Editing a minibinder against a bacterial YceI-like protein

The target is a bacterial lipid/polyisoprenoid-binding YceI-like domain-containing protein.

Target sequence: MHLGKLTLISTAALLSACSNGADTNTAKMDRTVVEAATDVAGEIEMRGADLSVLPSGTYKSEQGHAYVAFQYWHQEYSRPIIRWGTTDATIVFDNENPENSTLSVSLPTEDLDTGVEAWDKHIKSADFFDVENYPEVTFVSTDISQIKDGYGTLTGNLTIKDVTKPFTLTGTVNKVGKHFRSGVDMFGVSAKGTLSRSEFGVDTYAPSADEIEITIEVEFQKVE

Starting minibinder sequence: GEKRILLLYNMFQVRYPDQDVDLKTFRKLYNLYKKEFPEEFEGLTDDEFVKEMMKFYAIYKFAKKKGFTDDEFLELWKLYKAQ

In silico complex, binder last:
């Protein structure tokens, strides 16, 4: 759009009129710089797929494209990435009343993968997840009313070991479509959440590495 | 608080996945925006703030590439918003 319609035009014009005395000092904020900044701000693309075309039904995570991982700061040096090898997630989607939709997730903790054999054994022990007594992490949605236009927050009850607490995920539906071979309805999601592991009794060495960042990348396919 | 910053950062990351902002930079810009524009900050919902912060961050990156100080960035932002 034209600079003639911008309030900044009169400011830029005044600065241009004074060019002889202070050109090096005023060049930073000239009209060209403001135009470039405006262009950068205008190039933003926003995610969120239209769910109105997704049929009501039951959708399950597709294991070849289901990632639930977490990261934490290790002594300020690095952020290890640890993932569950299996994600068993089910969405019951209600196209007519999307707020009635539900999500249920089970993450078998025996499948945790740190990439380091010794850490795999230790993180599954009684010092951390205690897989022998608590074989899975679960999440059951309680409120998805804040998801609009394929984007928003989802709250549910997260259970780690013997502790259940409300937990909020922020997510986007990246695409709604059909599987290229089978034709089944499907959609893909990205989500993030943050929690304190000590609040769930996973507190060995806390407060060190207490803040956990969770990343979710999952494709769902319709099963009925 | 810090819990709100983390929620907004997660919202930002999922909404604008092509934007590579780390938490340290996001927290800096959150605090800078809240300090410099307190009335606008108070009037925004979380989603509105995430959209505003995306523009704030995009112009911040542009300003830093140009060698701008934080004060010069804020001046550029004010000129952008005055349009």
């Amino acid at each position: 759009m034209h600079l003639g319609k911008l309030t900044l035009i009169s400011t830029a014009a005044l600065l241009s009129a004074c060019s002889n005395g202070a050109d090096t000092n005023t060049a930073k904020m000239d009209r060209t710089v403001v135009e470039a900044a405006t262009d950068v701000a205008g190039e933003i693309e926003m995610r969120g797929a239209d769910l109105s075309v997704l049929p009501s039904g039951t959708y399950k995570s597709e294991q070849g494209h289901a990632y639930v991982a977490f990261q934490y700061w290790h002594q300020e040096y690095s952020r290890p990435i640890i993932r569950w090898g299996t994600t068993d997630a089910t969405i019951v989607f209600d196209n007519e009343n999307p707020e009635n939709s539900t999500l249920s997730v089970s993450l078998p903790t025996e499948d945790l993968d740190t990439g380091v054999e010794a850490w795999d054994k230790h993180i599954k022990s009684a010092d951390f997840f205690d897989v022998e007594n608590y074989p899975e992490v679960t999440f059951v949605s309680t409120d998805i009313s804040q998801i609009k236009d394929g984007y928003g927050t989802l709250t549910g009850n997260l259970t780690i070991k013997d502790v259940t607490k409300p937990f909020t995920l922020t997510g986007t539906v990246n695409k709604v479509g059909k599987h290229f071979r089978s034709g089944v309805d499907m959609f893909g999601v990205s989500a993030k959440g943050t929690l304190s592991r000590s609040e769930f009794g996973v507190d060995t060495y806390a407060p060190s590495a207490d803040e956990i960042e969770i990343t979710i990348e999952v494709e769902f396919q319709k099963v009925e | 608080g810090e819990k709100r910053i983390l929620l907004l950062y997660n919202m930002f990351q999922v909404r604008y996945p092509d934007q590579d902002v780390d938490l340290k930079t996001f927290r800096k810009l959150y605090n800078l925006y809240k300090k410099e524009f307190p009335e606008e900050f108070e009037g925004l919902t979380d989603d509105e703030f995430v959209k505003e912060m995306m523009k704030f961050y995009a112009i911040y990156k542009f300003a830093k590439k140009k060698g701008f100080t934080d004060d010069e960035f804020l001046e550029l932002w004010k000129l952008y918003k005055a349009q």

All structures and binding effects described here are inferred by computation, and none has been measured.

Round 1 tests D47R in the binder's fourth helix, where Asp47 only grazes target Tyr151. The model suggests that D47R leaves affinity for the target far higher than before. Binder Arg47 rests against Tyr151 and hydrogen bonds to the backbone of target Lys148 and Tyr151. Arginine is long and can donate hydrogen bonds to backbone carbonyls, so it probably engages groups that aspartate cannot. This variant becomes the baseline, the design on which further edits are made.

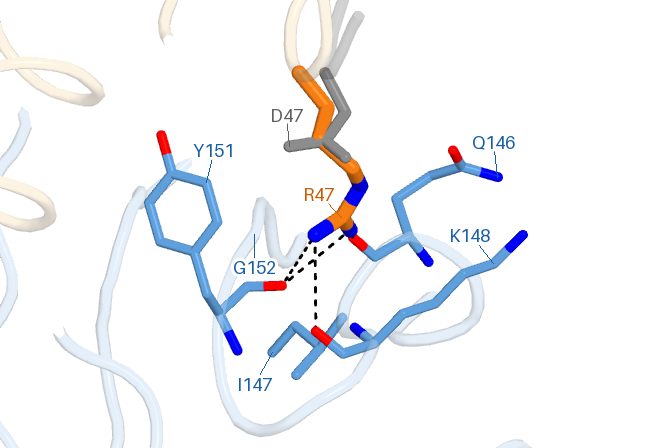
D47R near target Lys148 and Tyr151, with the old side chain in gray, the new one in orange and target residues in blue. Throughout, dashed lines are the polar contacts of just the one model drawn; a bond that most other predictions lack is treated as absent in the text.

Round 2 tests E75L in the fifth helix, where binder Glu75 lightly brushes target Met29. For the E75L variant, predicted binding is about the same. Leu75 lies against target Asn25, Thr26 and Met29, but two of these neighbors are polar and may offer a hydrophobic side chain little reward. The baseline keeps Glu75.

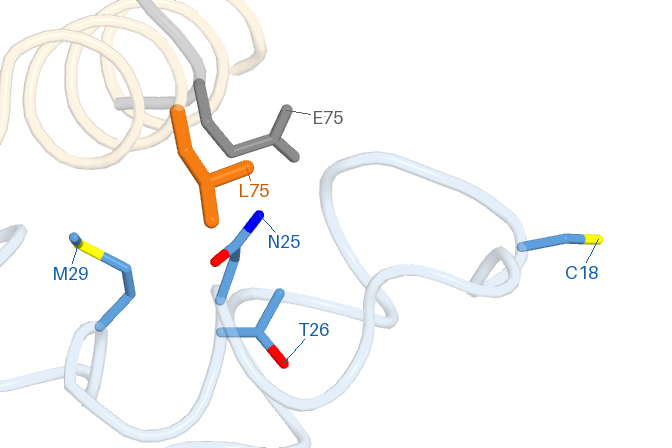
E75L beside target Asn25, Thr26 and Met29.

Round 3 tests R15I/E36Q. Binder Arg15, in the first helix, touches target Met46, Arg47 and Tyr151, and hydrogen bonds to the backbone of that arginine through both its own backbone and its side chain. Binder Glu36, in the second helix, has no lasting target contact. According to the prediction, this variant binds the target better than the baseline.

Ile15 keeps the bond between backbones and the contacts with Met46 and Tyr151, while Gln36 stays off the interface. Nearby, binder Arg47 gains a salt bridge to target Asp149. A compact hydrophobic residue at position 15 may help its neighbors settle, although this round cannot separate the two edits. Both are carried forward.

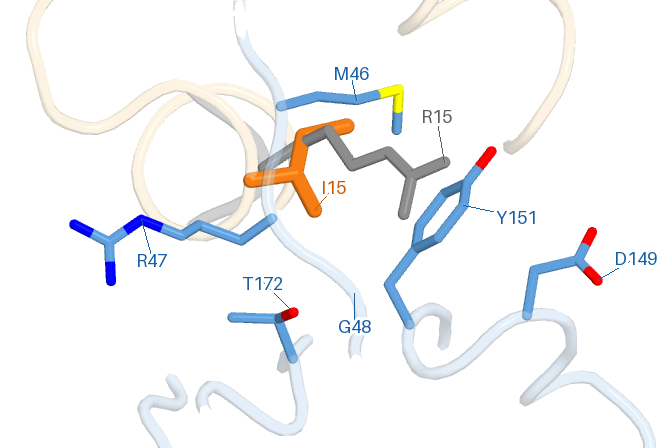
R15I among target Met46, Arg47, Asp149 and Tyr151.

Round 4 tests N10S/P17A. Binder Asn10, in the first helix, touches target Lys192 and hydrogen bonds to Thr194, while binder Pro17, in the following loop, leans on target Arg47. The model suggests that the pair leaves affinity far lower than before. The variant cannot be placed reliably on the target, so its contacts are unknown. Serine may be too short for the hydrogen bond, and alanine may loosen a loop that proline stiffened. Neither edit is kept.

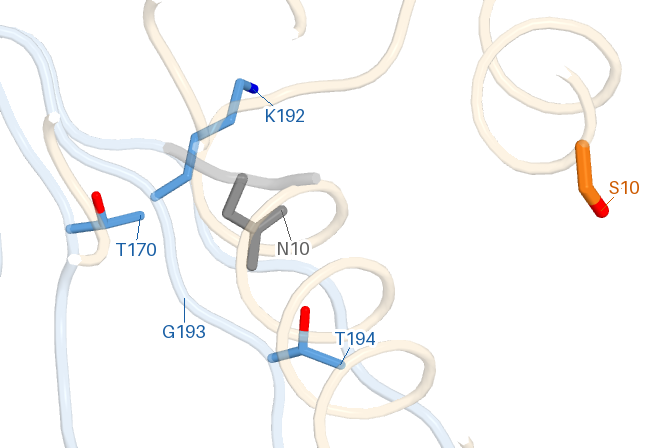
N10S near target Lys192 and Thr194, with the variant laid onto the earlier design's pose.

Round 5 tests K51Y in the fourth helix, where binder Lys51 lies against target Met46 and Tyr151. For the K51Y variant, the modelled interface binds worse. Tyr51 meets target Ile44, Glu45 and Met46 and leaves Tyr151. Binder Ile15 loses its backbone-to-backbone pairing with target Arg47, and binder Pro17 loses contact with the same residue. The rigid ring seems to disturb the fit along this target loop, and Lys51 stays.

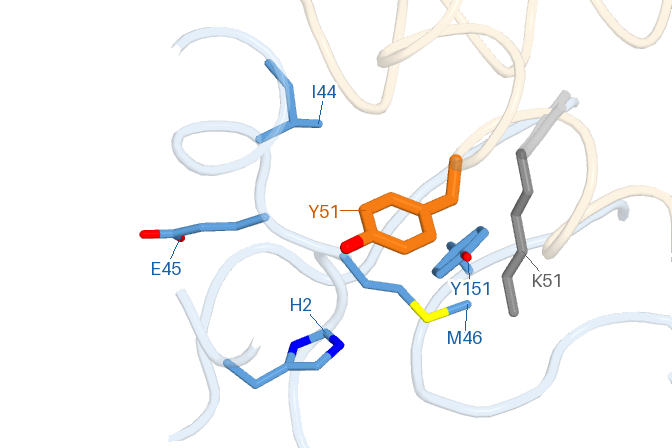
K51Y beside target Ile44, Glu45, Met46 and Tyr151.

Round 6 tests N10D/E75N. Binder Asn10 contacts target Lys192 and Thr194, and binder Glu75 rests on target Met29. According to the prediction, this variant binds worse than the baseline. Asp10 stays against Lys192 but gives up the hydrogen bond to Thr194, and Asn75 hardly reaches Met29. The fourth helix also loses contacts with target Ala41 and Ile44. Either edit could be responsible, and both are dropped.

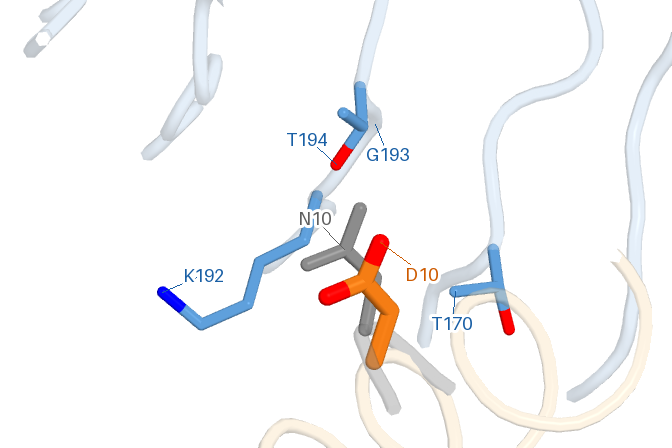
N10D beside target Thr170, Lys192 and Thr194.

Round 7 tests I15R/Q83T. Binder Ile15 touches target Met46 and Tyr151 and pairs with the backbone of target Arg47, while the binder's terminal Gln83 hydrogen bonds to target Thr38. The model suggests that these edits leave affinity far lower than before. Thr83 exchanges that hydrogen bond for a contact with target Leu14. Arg15 recovers its extra bond to the target backbone, but binder Arg47 loses its salt bridge to Asp149. Both losses may matter, and the baseline is unchanged.

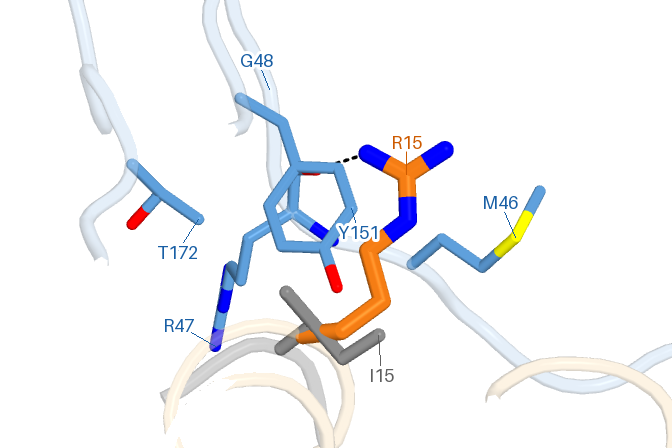
I15R among target Met46, Arg47 and Tyr151.

Round 8 tests M54I in the fourth helix, where binder Met54 sits against target Ile44 and Met46. For the M54I variant, the interface is predicted to bind better. Ile54 touches the same two residues, and a few contacts elsewhere disappear, so the contacts do not explain the gain. One possibility is that isoleucine, being less flexible than methionine, covers this hydrophobic patch with less loss of freedom. M54I joins the baseline.

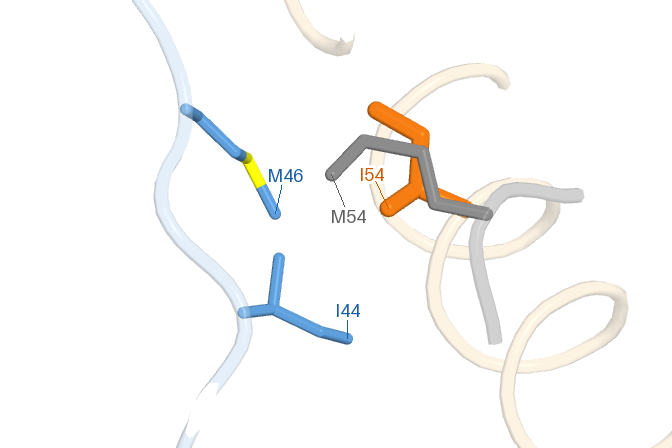
M54I against target Ile44 and Met46.

Round 9 tests R47F. Binder Arg47 lies along target Lys148, Tyr151 and Gly152, hydrogen bonds to the backbone there and forms the salt bridge with Asp149. According to the prediction, the R47F variant binds far worse than the baseline. Phe47 retains only the contact with Tyr151. Bulk alone apparently cannot replace the polar bonds of arginine, which is retained.

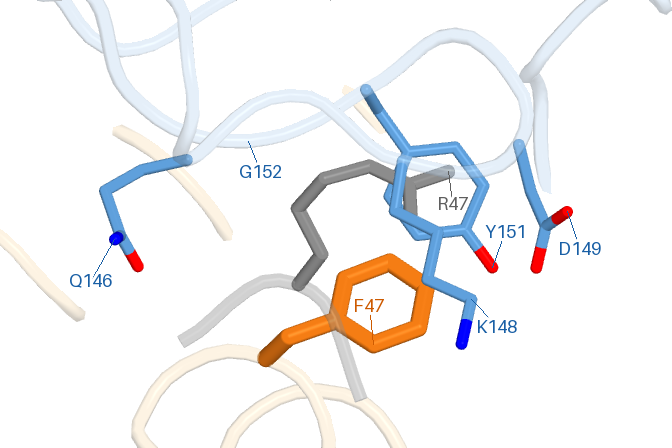
R47F beside target Lys148, Asp149 and Tyr151.

Round 10 tests L7D in the first helix, where binder Leu7 covers Thr153 and Thr168 on the target's strands. The model suggests that L7D leaves affinity lower than before. Asp7 loses both contacts and only skims target Thr170. Threonine offers a methyl group for hydrophobic packing, which a short, charged side chain is probably unable to use. The baseline keeps Leu7.

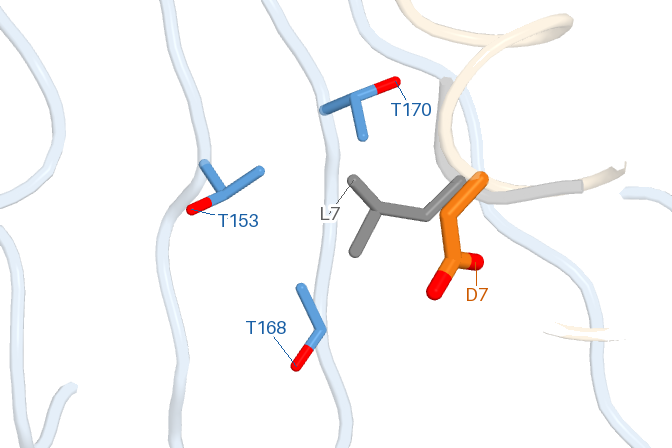
L7D near target Thr153, Thr168 and Thr170.

Round 11 tests R47E, replacing the binder arginine that bonds to target Lys148, Asp149 and Tyr151. For the R47E variant, computed binding is worse. Glu47 still touches Tyr151 and bonds to it through its own backbone, but the salt bridge and side-chain hydrogen bonds are gone. Since neutral phenylalanine fares worse still, losing those bonds is a likelier explanation than charge repulsion alone. The edit is set aside.

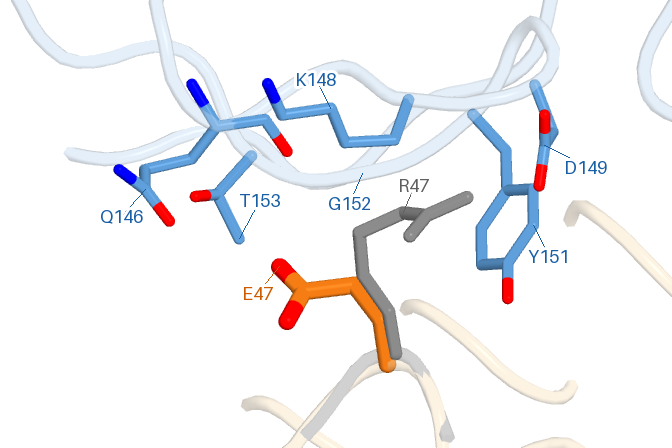
R47E beside target Lys148, Asp149 and Tyr151.

Round 12 tests F62S in the fourth helix, where binder Phe62 spans Val33, Ala36, Ala37 and Val40 on a target helix. According to the prediction, the F62S variant binds worse than the baseline. Ser62 makes only a glancing contact with Val40. This surface of small nonpolar residues likely needs a large hydrophobic partner to cover it, and Phe62 remains.

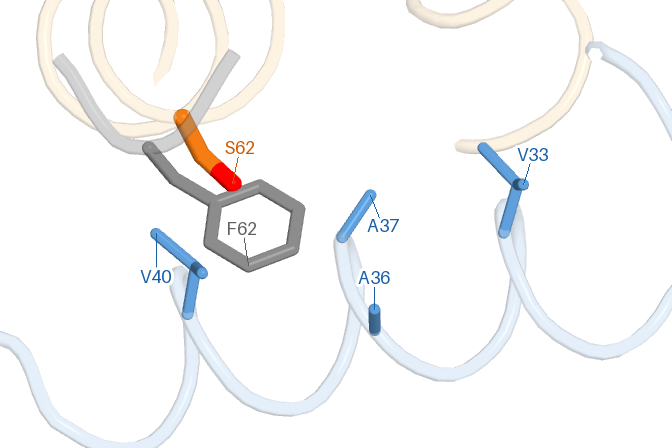
F62S facing target Val33, Ala36, Ala37 and Val40.

Round 13 tests I15W. In the current baseline, binder Ile15 touches target Tyr151 and Thr172 and pairs with the backbone of target Arg47. The model suggests that I15W leaves affinity lower than before. Trp15 contacts target Tyr151, Gly152 and Thr170 and hydrogen bonds to the backbone of Gly171, but the pairing with Arg47 is lost. Binder Met11 also loses its hold on Tyr151 and Gly152, so the large ring appears to gain contacts at a neighbor's expense. The edit is not kept.

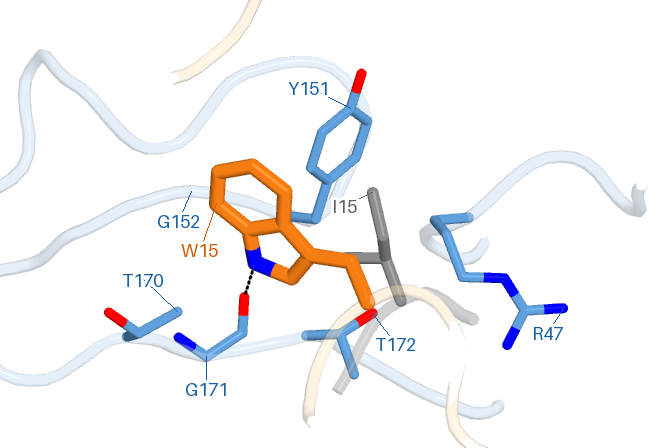
I15W among target Tyr151, Gly152, Thr170 and Gly171.

Round 14 tests I15R alone, again replacing the isoleucine next to target Arg47, Tyr151 and Thr172. For the I15R variant, the modelled interface binds far worse. Arg15 preserves the backbone pairing and touches target Met46 and Tyr151, but leaves Thr172, and contacts shift at binder Leu7, Met11 and Val14. Like tryptophan, arginine may be too large to let the first helix sit comfortably. Because Gln36 is present on both sides of this comparison, the result points to Ile15 as the useful edit in round 3. Ile15 stays.

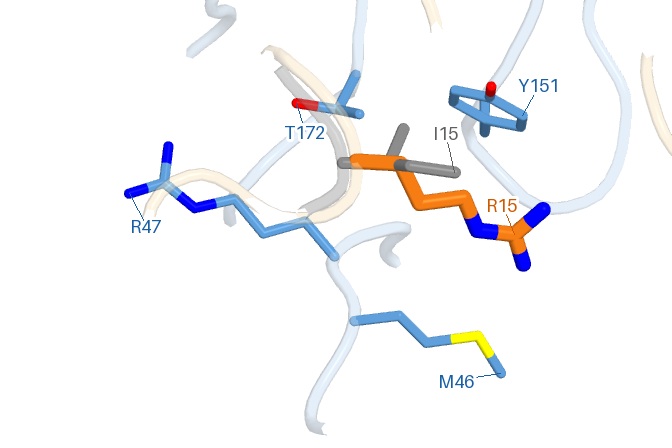
I15R among target Met46, Arg47, Tyr151 and Thr172.

Round 15 tests L7M, at the binder leucine that covers target Thr153 and Thr168. According to the prediction, the L7M variant binds about as well as the baseline. Met7 touches only Thr153. Taken with L7D, this suggests that hydrophobic character matters more here than exact shape. The baseline keeps Leu7.

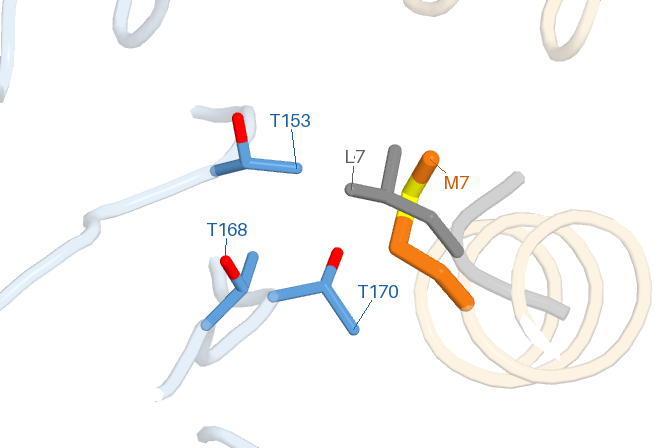
L7M near target Thr153, Thr168 and Thr170.

Round 16 tests K51E/F68L. Binder Lys51 rests on target Met46 and Tyr151, and binder Phe68, in the loop before the fifth helix, touches target Lys28, Met29 and Val33. The model suggests that the pair leaves affinity lower than before. Glu51 keeps both neighbors and adds a hydrogen bond to Tyr151, while Leu68 no longer reaches Val33. The cost could come from reduced hydrophobic coverage, the charge reversal or both. Neither edit is carried forward.

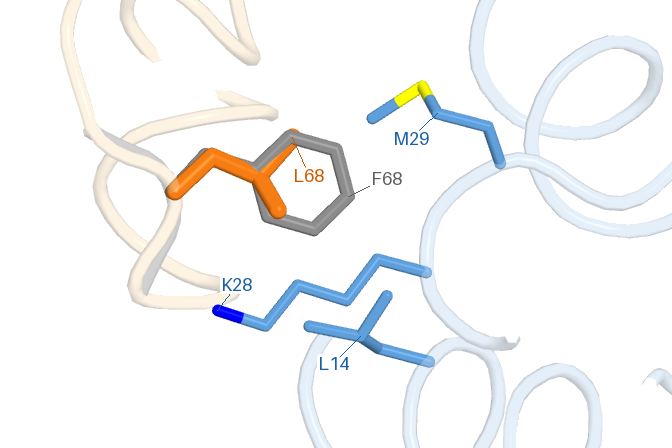
F68L near target Leu14, Lys28 and Met29, with the old binder laid onto the new pose.

Round 17 tests N10D alone. Binder Asn10 touches target Thr170 and Lys192 and hydrogen bonds to Thr194. For the N10D variant, predicted binding is essentially unchanged. Asp10 keeps the first two contacts without the hydrogen bond, which may be dispensable or offset by attraction to the lysine. This casts suspicion on E75N, or on the combination, in round 6, though the baseline has changed since then. Asn10 is retained.

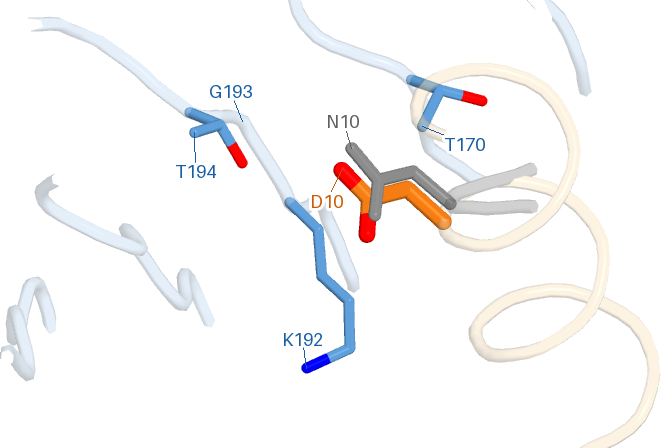
N10D facing target Thr170, Lys192 and Thr194.

Round 18 tests N10D/R47E. Binder Asn10 meets target Thr170, Lys192 and Thr194, while binder Arg47 engages target Lys148, Asp149, Tyr151 and Gly152. According to the prediction, this variant binds far worse than the baseline. Asp10 touches only Thr170, and Glu47 lies against target Gln146 and Tyr151 without arginine's side-chain bonds. Binder Lys51 picks up a salt bridge to Asp149, which apparently cannot compensate. The pair does worse than either edit alone, suggesting that a tolerated change can become costly once another anchor is weakened. Both edits are dropped.

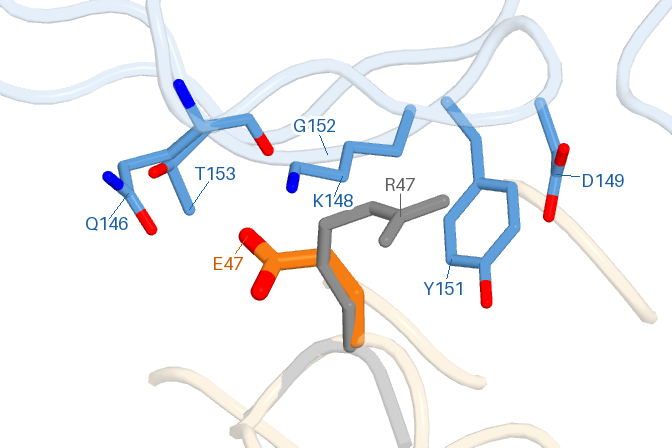
R47E beside target Gln146, Asp149 and Tyr151.

The best design overall is the baseline from round 8, carrying R15I/E36Q/D47R/M54I. It is predicted to bind far better than the starting design, and its interface is modelled with confidence.

Final sequence: GEKRILLLYNMFQVIYPDQDVDLKTFRKLYNLYKKQFPEEFEGLTDREFVKEMIKFYAIYKFAKKKGFTDDEFLELWKLYKAQ

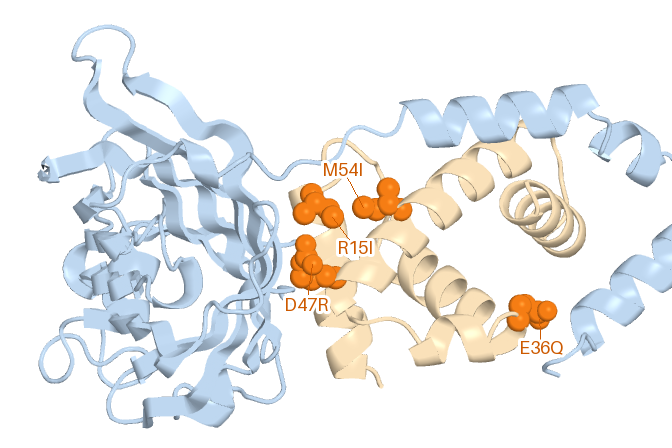
The final complex, with the target in pale blue, the binder in pale orange and the side chains that differ from the start as orange spheres.

The predictions favor a binder with arginine at position 47, where it can bond to the target backbone at Lys148 and Tyr151 and pair with Asp149. They favor compact, branched hydrophobic side chains nearby: binder Ile15 against target Tyr151 and Thr172, and binder Ile54 against target Ile44 and Met46. Lysine is preferred to tyrosine at binder position 51. Position 7 accepts leucine or methionine against the target's threonines, and position 62 suits a large nonpolar residue over the target helix from Val33 to Val40. Binder Phe68, Leu76, Leu79 and Tyr80 extend that hydrophobic face in the model, although none is tested alone.

The predictions argue against acidic residues or phenylalanine at binder position 47, arginine or tryptophan at 15, and short polar side chains at 7 and 62. Positions 10 and 75 each tolerate a single edit without predicted gain, but every paired edit involving position 10 lowers predicted affinity, so a change that looks harmless alone deserves a fresh check in combination.